# Designing a helical minibinder against an Algoriphagus receiver domain

The site posed a problem of mixed chemistry: exposed hydrophobic side chains lay among charged residues and loop backbone groups. A binder had to cover the greasy parts while giving partners to any polar groups it cut off from water. The target was a response regulator receiver domain-containing protein from Algoriphagus, possibly one domain of the full protein. Nothing was tested at the bench, so all structures and effects on binding are model predictions.

Target sequence: MSEPKKILVGEDSSIIINLTKNVLAFENYQMKAARNGKQVLDLLANEDFDLILMDITMPVMDGVQCTKEIRSLADPKKSKLPIIAISGNAPNYTPEEFRKFGFNDFIQKPLDYDVVLATVKKFLS

Starting binder sequence: DVEEELRKIFREFLSDLSKPVEEYEEKGGDDEEAKEEFHEEALKIMNEKKDELVKVIKTHDHHHHDDHELFEKFINRFYSILYDLFFP

Here is the predicted structure of the unmutated complex.
């Protein structure tokens, strides 16, 4: 009997966190939220996760810097996690640039939760 | 499957909210006119999706007690989400 997959969400908006939590709960995913890249790293140090949804724009430490630090971790269970970028309304980076930063895929805002779920399922198969 | 159709409407509800949320947050979050515009749009979206839920239930409403409970589950979740948005 397998436990539900656990998703870490890096997102500064409490509203988007709440919307995302509601979608993931209906799909039987567990979720924890972090409001900046530093909190993402703190949660990863203390808990196991199966996938990260990472907003690239966050205070204190943005998602690009956070992802680079995650990829540099010695523990491959952490450093090789699927990380999906959430990009703002205007494109900030090309797909090639996202891959160079260490992201496995990206989703553009405003969020379409069918796209979010399809992307999450792609990496948690 | 009735439940999957309702789940799809629920995901559409949350997806439809995401753009108004982004527009509201771009205005800084302490603009009362922007807040009221956001609340009005959110209520409009909820009512449109609630009508879609009702339509699905009426289309499949036969000998299933579970359909009423399932409808109430989704309706209660819609209102809970709006409450959290309006009273954070």
């Amino acid at each position: 009997m397998s436990e539900p997959k656990k998703i870490l969400v890096g997102e500064d908006s409490s509203i988007i966190i709440n919307l995302t939590k509601n979608v993931l709960a209906f799909e039987n995913y567990q979720m924890k939220a972090a409001r900046n890249g530093k909190q993402v790293l703190d949660l990863l140090a203390n808990e196991d996760f199966d996938l990260i949804l990472m907003d690239i724009t966050m205070p204190v430490m943005d998602g690009v810097q956070c992802t680079k630090e995650i990829r540099s971790l010695a523990d491959p269970k952490k450093s090789k996690l699927p990380i999906i970028a959430i990009s703002g309304n205007a494109p900030n980076y090309t797909p090639e640039e996202f891959r160079k930063f260490g992201f496995n895929d990206f989703i553009q805002k405003p969020l379409d939760y069918d796209v979010v779920l399809a992307t999450v399922k792609k990496f948690l198969s | 499957d009735v439940e999957e159709e309702l789940r799809k409407i629920f995901r559409e509800f949350l997806s439809d909210l995401s753009k108004p949320v982004e527009e509201y947050e771009e205005k800084g979050g302490d603009d009362e006119e922007a807040k009221e515009e956001f609340h009005e749009e959110a209520l409009k979206i909820m009512n449109e999706k609630k009508d879609e839920l009702v339509k699905v239930i009426k289309t499949h409403d036969h000998h299933h007690h579970d359909d009423h409970e399932l409808f109430e589950k989704f309706i209660n979740r819609f209102y809970s989400i709006l409450y959290d948005l309006f009273f954070p």

The 88-residue binder laid helix 1 along the site, with helix 3 alongside. In each round, a script applied a set of swaps to the incumbent, the best design so far. Swaps always refer to binder residues.

## Round 1: L14I/E25W/F74I

Binder Leu14 lay against target Leu19, Asn22, Val23 and Tyr113, Glu25 hydrogen-bonded to target Ser13, and Phe74 touched target Phe26. The variant underperformed in silico. Ile14 missed target Asn22, Ile74 kept its contact, and Trp25 gave up the hydrogen bond to rest on target Ile15. Losing that polar link may have contributed.

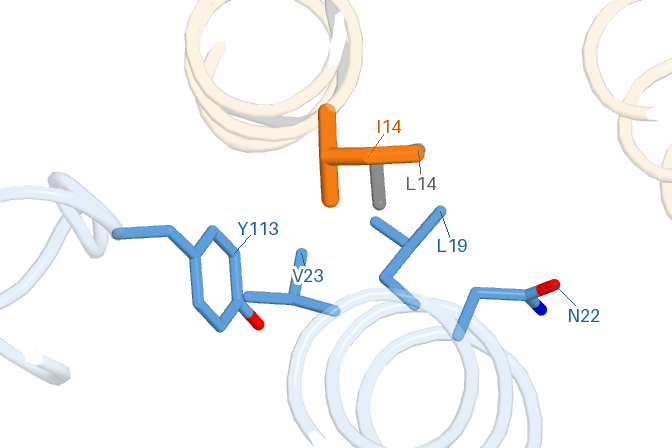
L14I with target Leu19, Asn22, Val23 and Tyr113; in close-ups the old side chain is gray, the new one orange and target residues blue. Dashes in these pictures mark polar contacts in a single prediction; some don't hold up in repeat predictions, and the text doesn't count them.

## Round 2: F10L/E22F/F78L

Binder Phe10 touched target Asn22 and Phe26, Glu22 leaned on target Lys109, and Phe78 had no steady partner. The modelled interface was essentially unchanged in quality. Phe22 spread over target Ile16, Lys109, Pro110 and Leu111, but Leu10 kept only Phe26, and binder Leu14 left target Tyr113. Gains and losses probably cancelled.

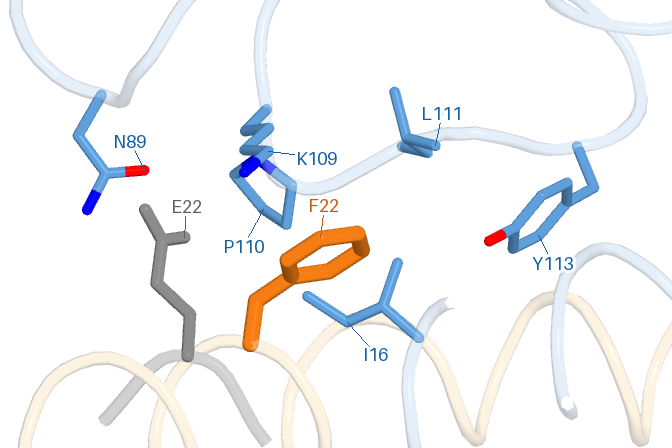
E22F with target Ile16, Lys109, Pro110 and Leu111.

## Round 3: S15I/K19M/F74I

Binder Ser15 sat against target Asp112 and hydrogen-bonded to the backbone of Tyr113. Lys19 touched target Pro110, and Phe74 target Phe26. The swaps were predicted to weaken binding severely, and no reliable complex emerged. Isoleucine cannot replace a hydroxyl's hydrogen bond, which made position 15 a suspect.

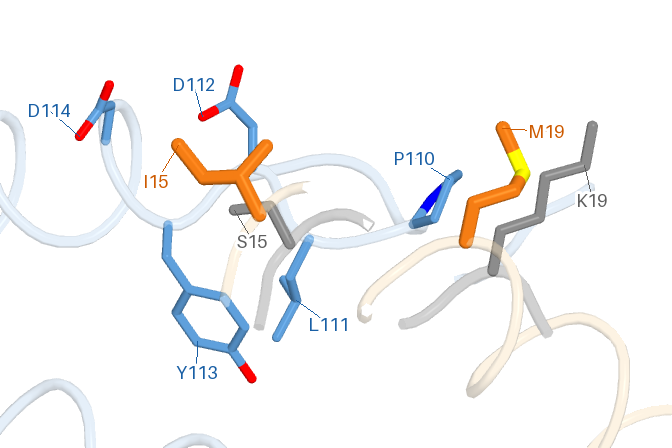
S15I/K19M with target Pro110, Asp112 and Tyr113.

## Round 4: S15E/S18M/D84N

Binder Ser15 and Ser18 hydrogen-bonded to the backbone of target Tyr113 and Leu111, respectively, while Asp84 grazed target Asn18. The combination was computed to be highly unfavorable, with no trustworthy placement. Both hydroxyls were gone, and Glu15 would probably have brought negative charge near target Asp112 and Asp114.

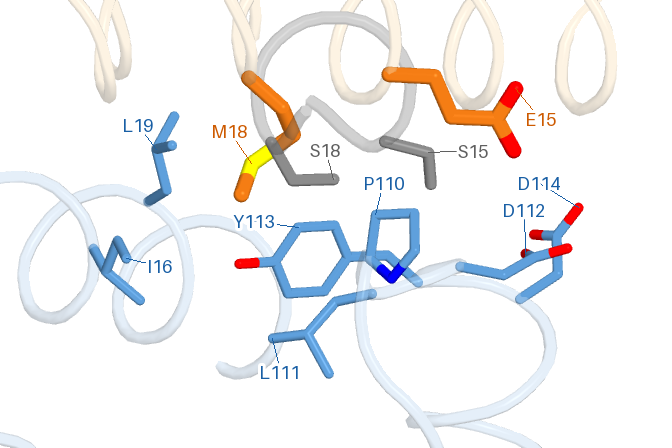
S15E/S18M with target Leu111, Asp112, Tyr113 and Asp114.

## Round 5: S18L/F38V/F74Y

Binder Ser18 was bonded to target Leu111, Phe74 touched target Phe26, and Phe38 in helix 2 made no lasting contact. The modelled interface deteriorated sharply. Tyr74 kept its partner, and Leu18 reached target Leu19, Leu111 and Tyr113 without the hydrogen bond. Binder Ser15 and Lys19 lost packing on the same loop, suggesting that leucine crowded it.

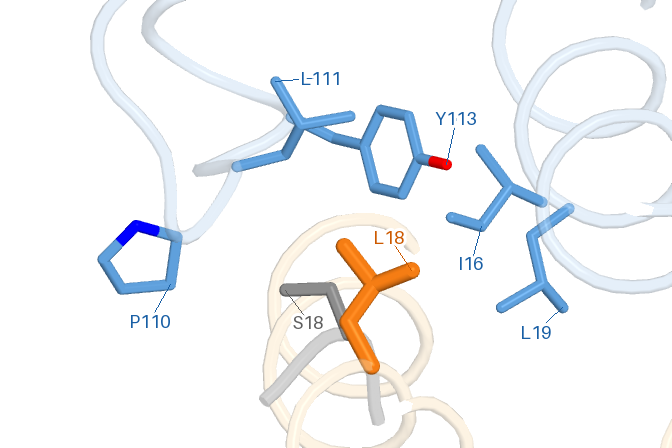
S18L with target Leu19, Leu111 and Tyr113.

## Round 6: F10Q/Y24M/R77H

Binder Phe10 and Arg77 both met target Asn22 and Phe26, while Tyr24 had no steady partner. The result was inferior by the score. His77 preserved arginine's contacts and Met24 brushed target Ile15, but Gln10 kept only Phe26, and binder Arg7 let go of target Phe26 and Glu27. A polar amide may have been poor cover for the aromatic ring.

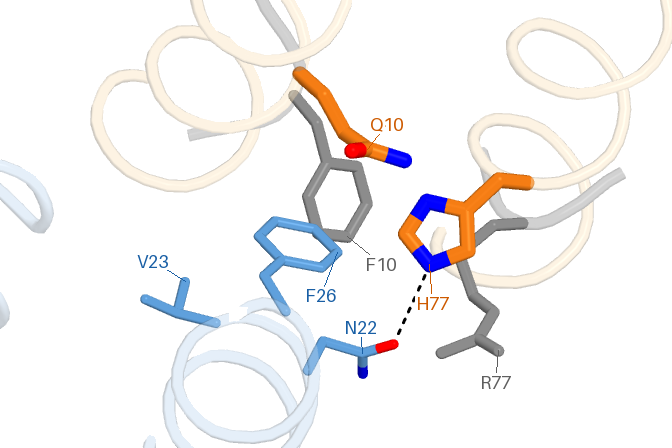
R77H/F10Q with target Asn22 and Phe26.

## Round 7: R7P/S15A/F74W

Binder Arg7 held target Phe26 and formed a salt bridge with Glu27, Ser15 bonded to the target Tyr113 backbone, and Phe74 touched target Phe26. The design underperformed badly in silico and could not be docked with confidence. Proline might have distorted helix 1, alanine lacked the hydroxyl, and tryptophan added bulk, so the cause was ambiguous.

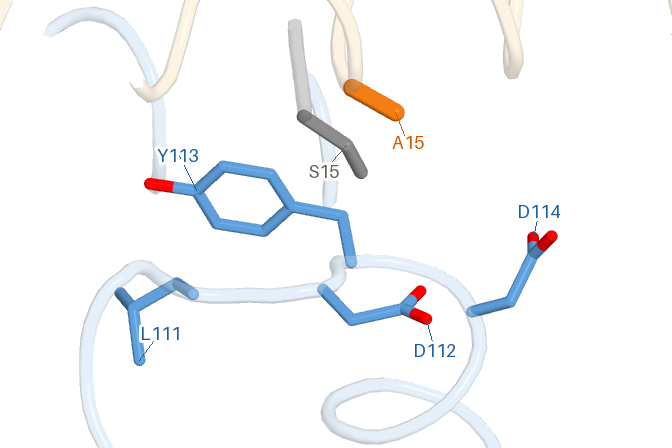
S15A with target Asp112 and Tyr113.

## Round 8: F10E/Y24F/R77Q

These swaps replaced binder Phe10 and Arg77, both on target Asn22 and Phe26, and the unengaged Tyr24. They were predicted to weaken binding. Phe24 found target Ile15, but Glu10 kept only Phe26 and Gln77 disengaged. Binder Arg7 and Arg11 lost their salt bridges to target Glu27, perhaps because the new carboxylate competed for them.

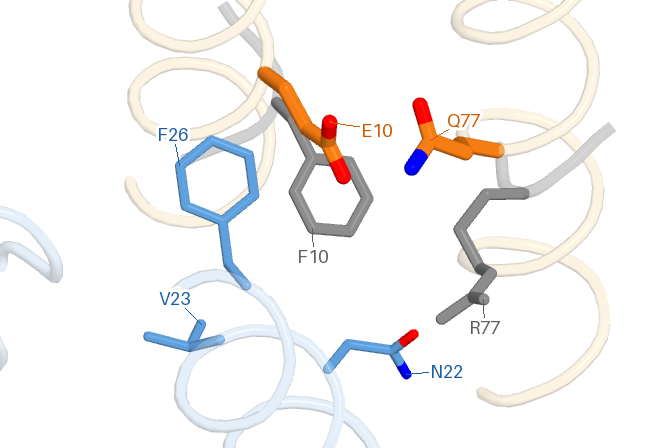
F10E/R77Q with target Asn22 and Phe26.

## Round 9: F10Y/L14K/I81L

Binder Phe10, Leu14 and Ile81 all touched target Asn22, with Phe10 also on Phe26 and Leu14 among Leu19, Val23 and Tyr113. The variant was far inferior by the score, and its binding mode was uncertain. Burying the charge of Lys14 in a hydrophobic patch was a plausible cause, though it was not tested alone.

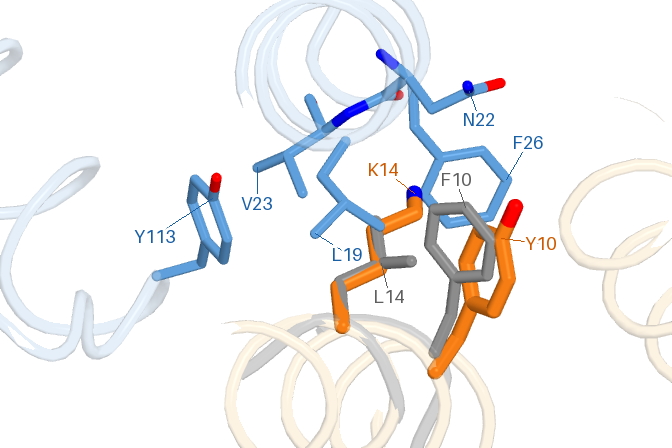
L14K/F10Y with target Leu19, Val23, Phe26 and Tyr113.

## Round 10: S15E/I81L/L85F

Binder Ser15 bonded to the target Tyr113 backbone, while Ile81 and Leu85 in helix 3 rested on target Asn22 and Ile15, respectively. Predicted binding weakened drastically, leaving no credible pose. This echoed the earlier losses of the Ser15 hydroxyl, although I81L had also appeared in an unplaceable design.

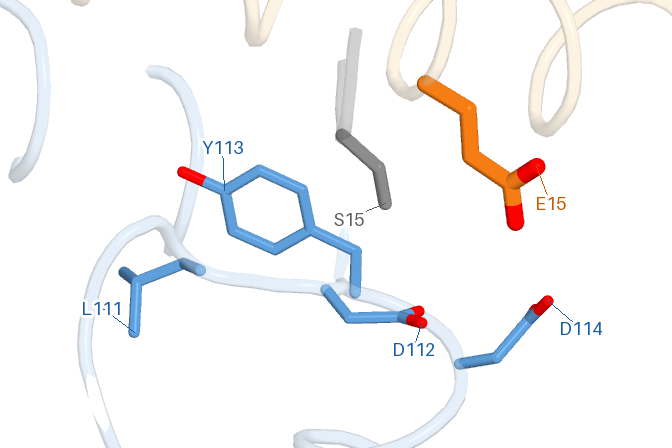
S15E with target Asp112, Tyr113 and Asp114.

## Round 11: E22F/F74Y/R77K

Binder Glu22 touched target Lys109, Phe74 and Arg77 lay on target Phe26, and Arg77 also bonded to target Asn22. The set was computed to be roughly neutral. Phe22 covered target Asn89, Lys109 and Pro110, while Tyr74 and Lys77 lost steady contact. Better loop packing may have offset the losses on helix 3.

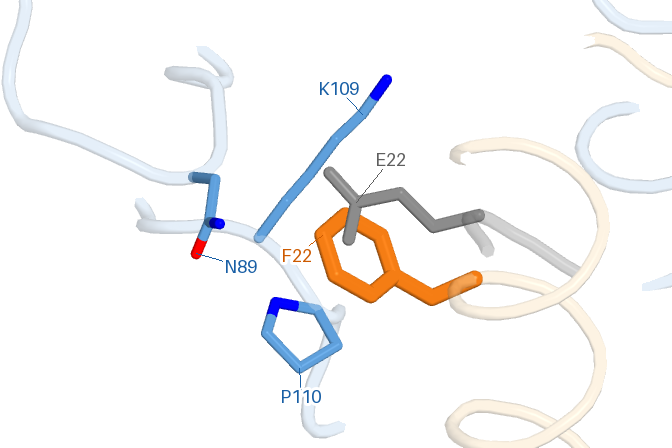
E22F with target Asn89, Lys109 and Pro110.

## Round 12: S15W/V21I/E25H

Binder Ser15 and Glu25 hydrogen-bonded to target Tyr113 and Ser13, respectively, and Val21 lay on target Ile15 and Ile16. The changes were computed to be strongly unfavorable, and the binder found no dependable position. Tryptophan was probably too large for the serine's place, but the other swaps could have contributed.

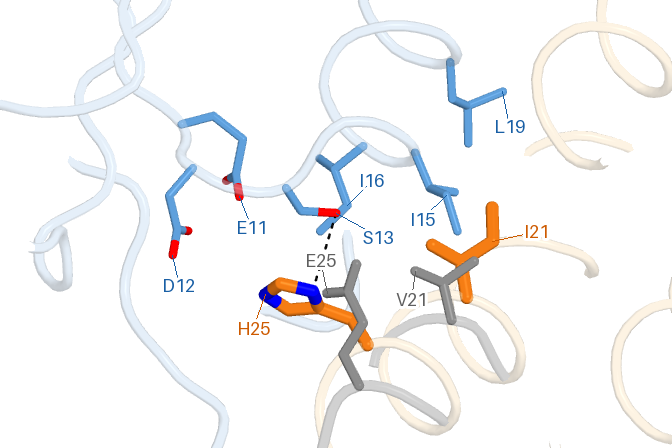
V21I/E25H with target Ser13, Ile15 and Ile16.

## Round 13: R11Q/Y24F/R77I

Binder Arg11 formed salt bridges with target Glu27 and Asp114 and touched Leu117. Arg77 met target Asn22 and Phe26, and Tyr24 was unengaged. The modelled interface deteriorated greatly. Phe24 reached target Ile15, but Gln11 kept only Leu117 and Ile77 only Phe26. Leaving the target's acids without Arg11 was likely costly.

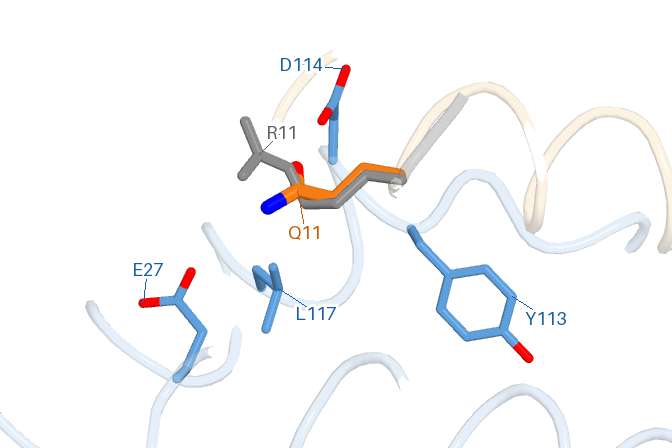
R11Q with target Glu27, Asp114 and Leu117.

## Round 14: E22L/I81V/D84F

Binder Glu22 touched target Lys109, Ile81 touched target Asn22, and Asp84 only skimmed target Asn18. The variant outperformed the starting design in silico and became the incumbent. Leu22 lay on target Asn89 and Lys109, Val81 kept Asn22, and Phe84 covered target Ser14, Ile15 and Asn18. Binder Phe38 joined target Ile15 as Leu85 left it. Replacing acids that formed no salt bridge with nonpolar packing probably helped, though no swap was isolated.

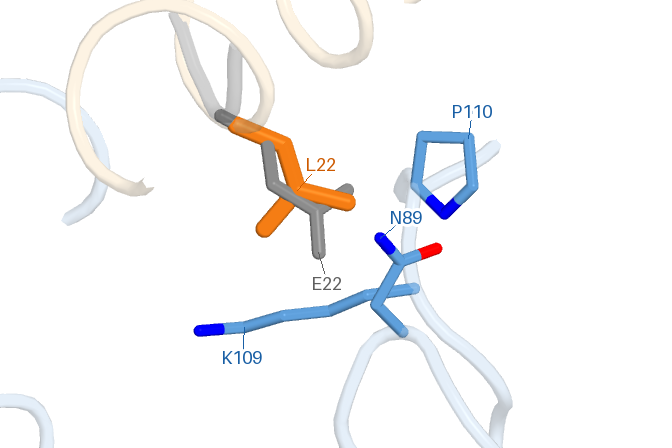
E22L with target Asn89, Lys109 and Pro110.

## Round 15: S18T/E25R/R77Q

In the new incumbent, binder Ser18 bonded to the target Leu111 backbone, Glu25 bonded to target Ser13, and Arg77 touched target Phe26. The result was markedly inferior by the score. Thr18 kept its bond and added target Ile16 and Tyr113, and Gln77 stayed on Phe26. Arg25 paired with target Glu11 and Asp12 but lost the Ser13 bond and approached Lys109. Charge repulsion or crowding at position 18 may have outweighed the new contacts.

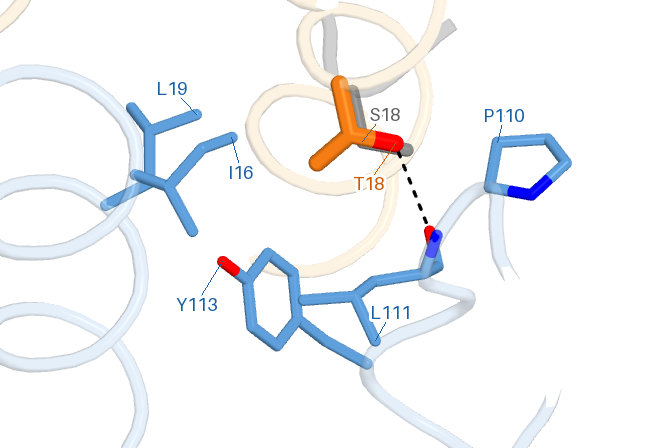
S18T with target Ile16, Leu111 and Tyr113.

## Round 16: S15T/S18A/V21T

Binder Ser15 and Ser18 were bonded to the target backbone, and Val21 lay on target Ile15 and Ile16. Predicted binding hardly moved, and the incumbent stayed. Thr15 kept the Tyr113 bond and touched target Asp112, while Thr21 retained valine's partners. Ala18 fitted against target Pro110 and Leu111 without a hydrogen bond, suggesting that small size mattered more there than the hydroxyl.

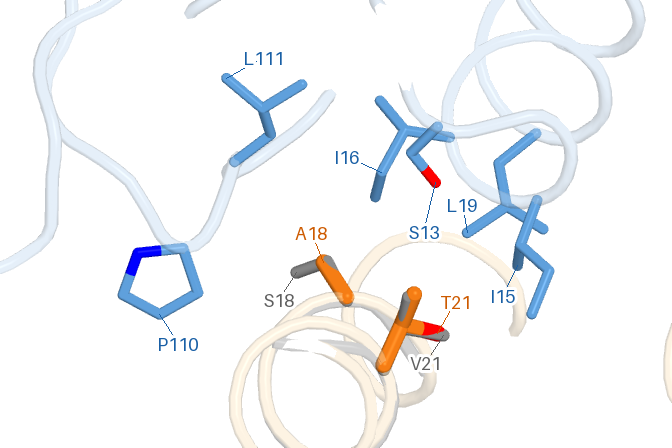
V21T/S18A with target Ile15, Ile16, Pro110 and Leu111.

## Round 17: F10L/S15T/M46H

Binder Phe10 touched target Asn22 and Phe26, Ser15 bonded to target Tyr113, and Met46 in helix 2 had no steady partner. The modelled interface improved, and these swaps were carried forward. Thr15 kept the backbone bond and added packing on target Asp112, Leu10 kept Phe26, and His46 remained unengaged. Binder Arg11 gained target Val23, and Arg77 gained target Asn22. The fit may have tightened, but F10L and S15T had each appeared in neutral rounds, so credit remained unclear.

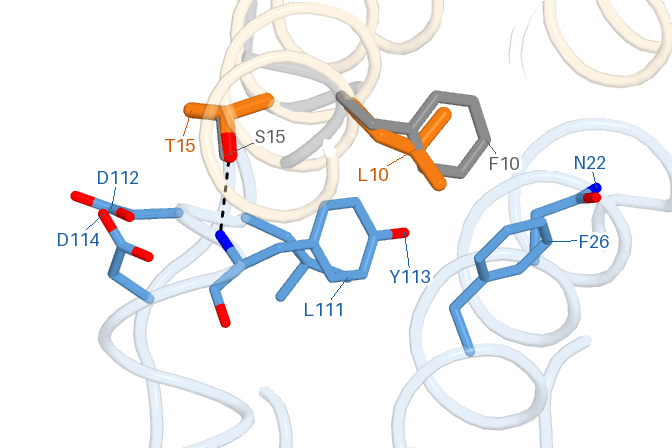
S15T/F10L with target Phe26, Asp112 and Tyr113.

## Round 18: L17M/L22W/E25I

Binder Leu17 touched target Leu19, Leu22 lay on target Lys109 and Pro110, and Glu25 bonded to target Ser13. The swaps were computed to be unfavorable. Trp22 added target Gly88, but Met17 only grazed Leu19, and Ile25 traded its hydrogen bond for packing on target Ile16. The extra nonpolar surface apparently did not repay those losses.

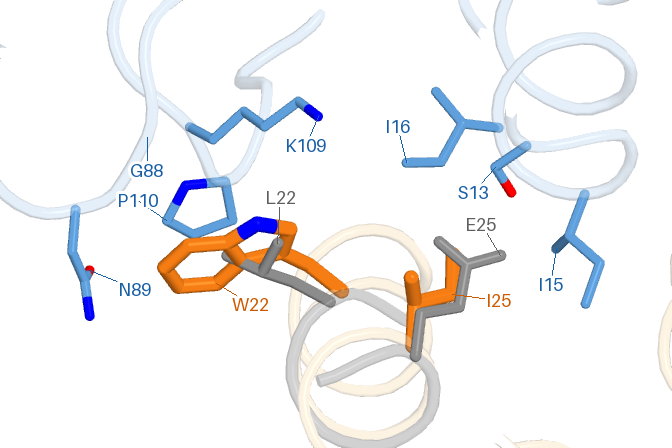
L22W/E25I with target Ser13, Ile16, Gly88, Lys109 and Pro110.

## The final design

The best design came from round 17 and carried F10L/S15T/E22L/M46H/I81V/D84F. It far outperformed the start in silico, and its interface was predicted with confidence.

Final binder sequence: DVEEELRKILREFLTDLSKPVLEYEEKGGDDEEAKEEFHEEALKIHNEKKDELVKVIKTHDHHHHDDHELFEKFINRFYSVLYFLFFP

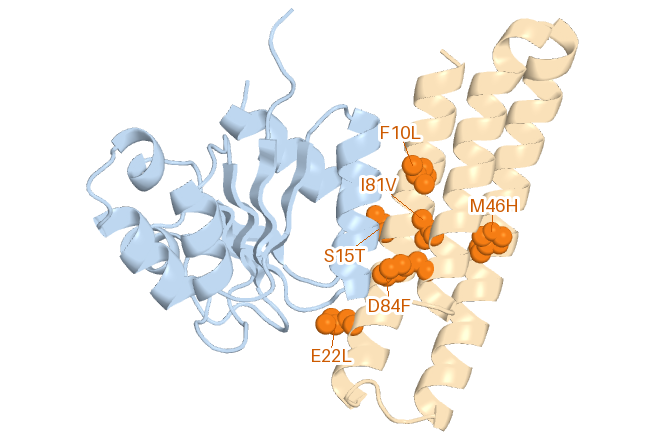
The final complex, with the target pale blue, the binder pale orange and side chains that differ from the start as orange spheres.

## What the target wants

Because swaps came in groups, these preferences are inferences. The predictions favored serine or threonine at binder position 15, bonded to the target Tyr113 backbone; every design with another residue there lacked a reliable pose. At 18 they favored serine or alanine beside target Leu111, and even threonine accompanied a large loss.

The favored hydrophobic center was binder Leu14 on target Leu19, Val23 and Tyr113, flanked by Leu17 and by leucine or phenylalanine at 10 on target Phe26. Binder Arg11 paired with target Glu27 and Asp114, and every design that replaced Glu25, the partner of target Ser13, fared worse. At the edges, the best model placed Leu22 on target Lys109 and Pro110, Val81 on target Asn22, and Phe84 on target Ser14, Ile15 and Asn18.

The predictions argued against bulk at 15 or 18, charge at 14, polar side chains at 10 and removing the charge at 11. Added contacts were no guarantee of stronger predicted binding when they crowded the target loop or displaced a polar partner.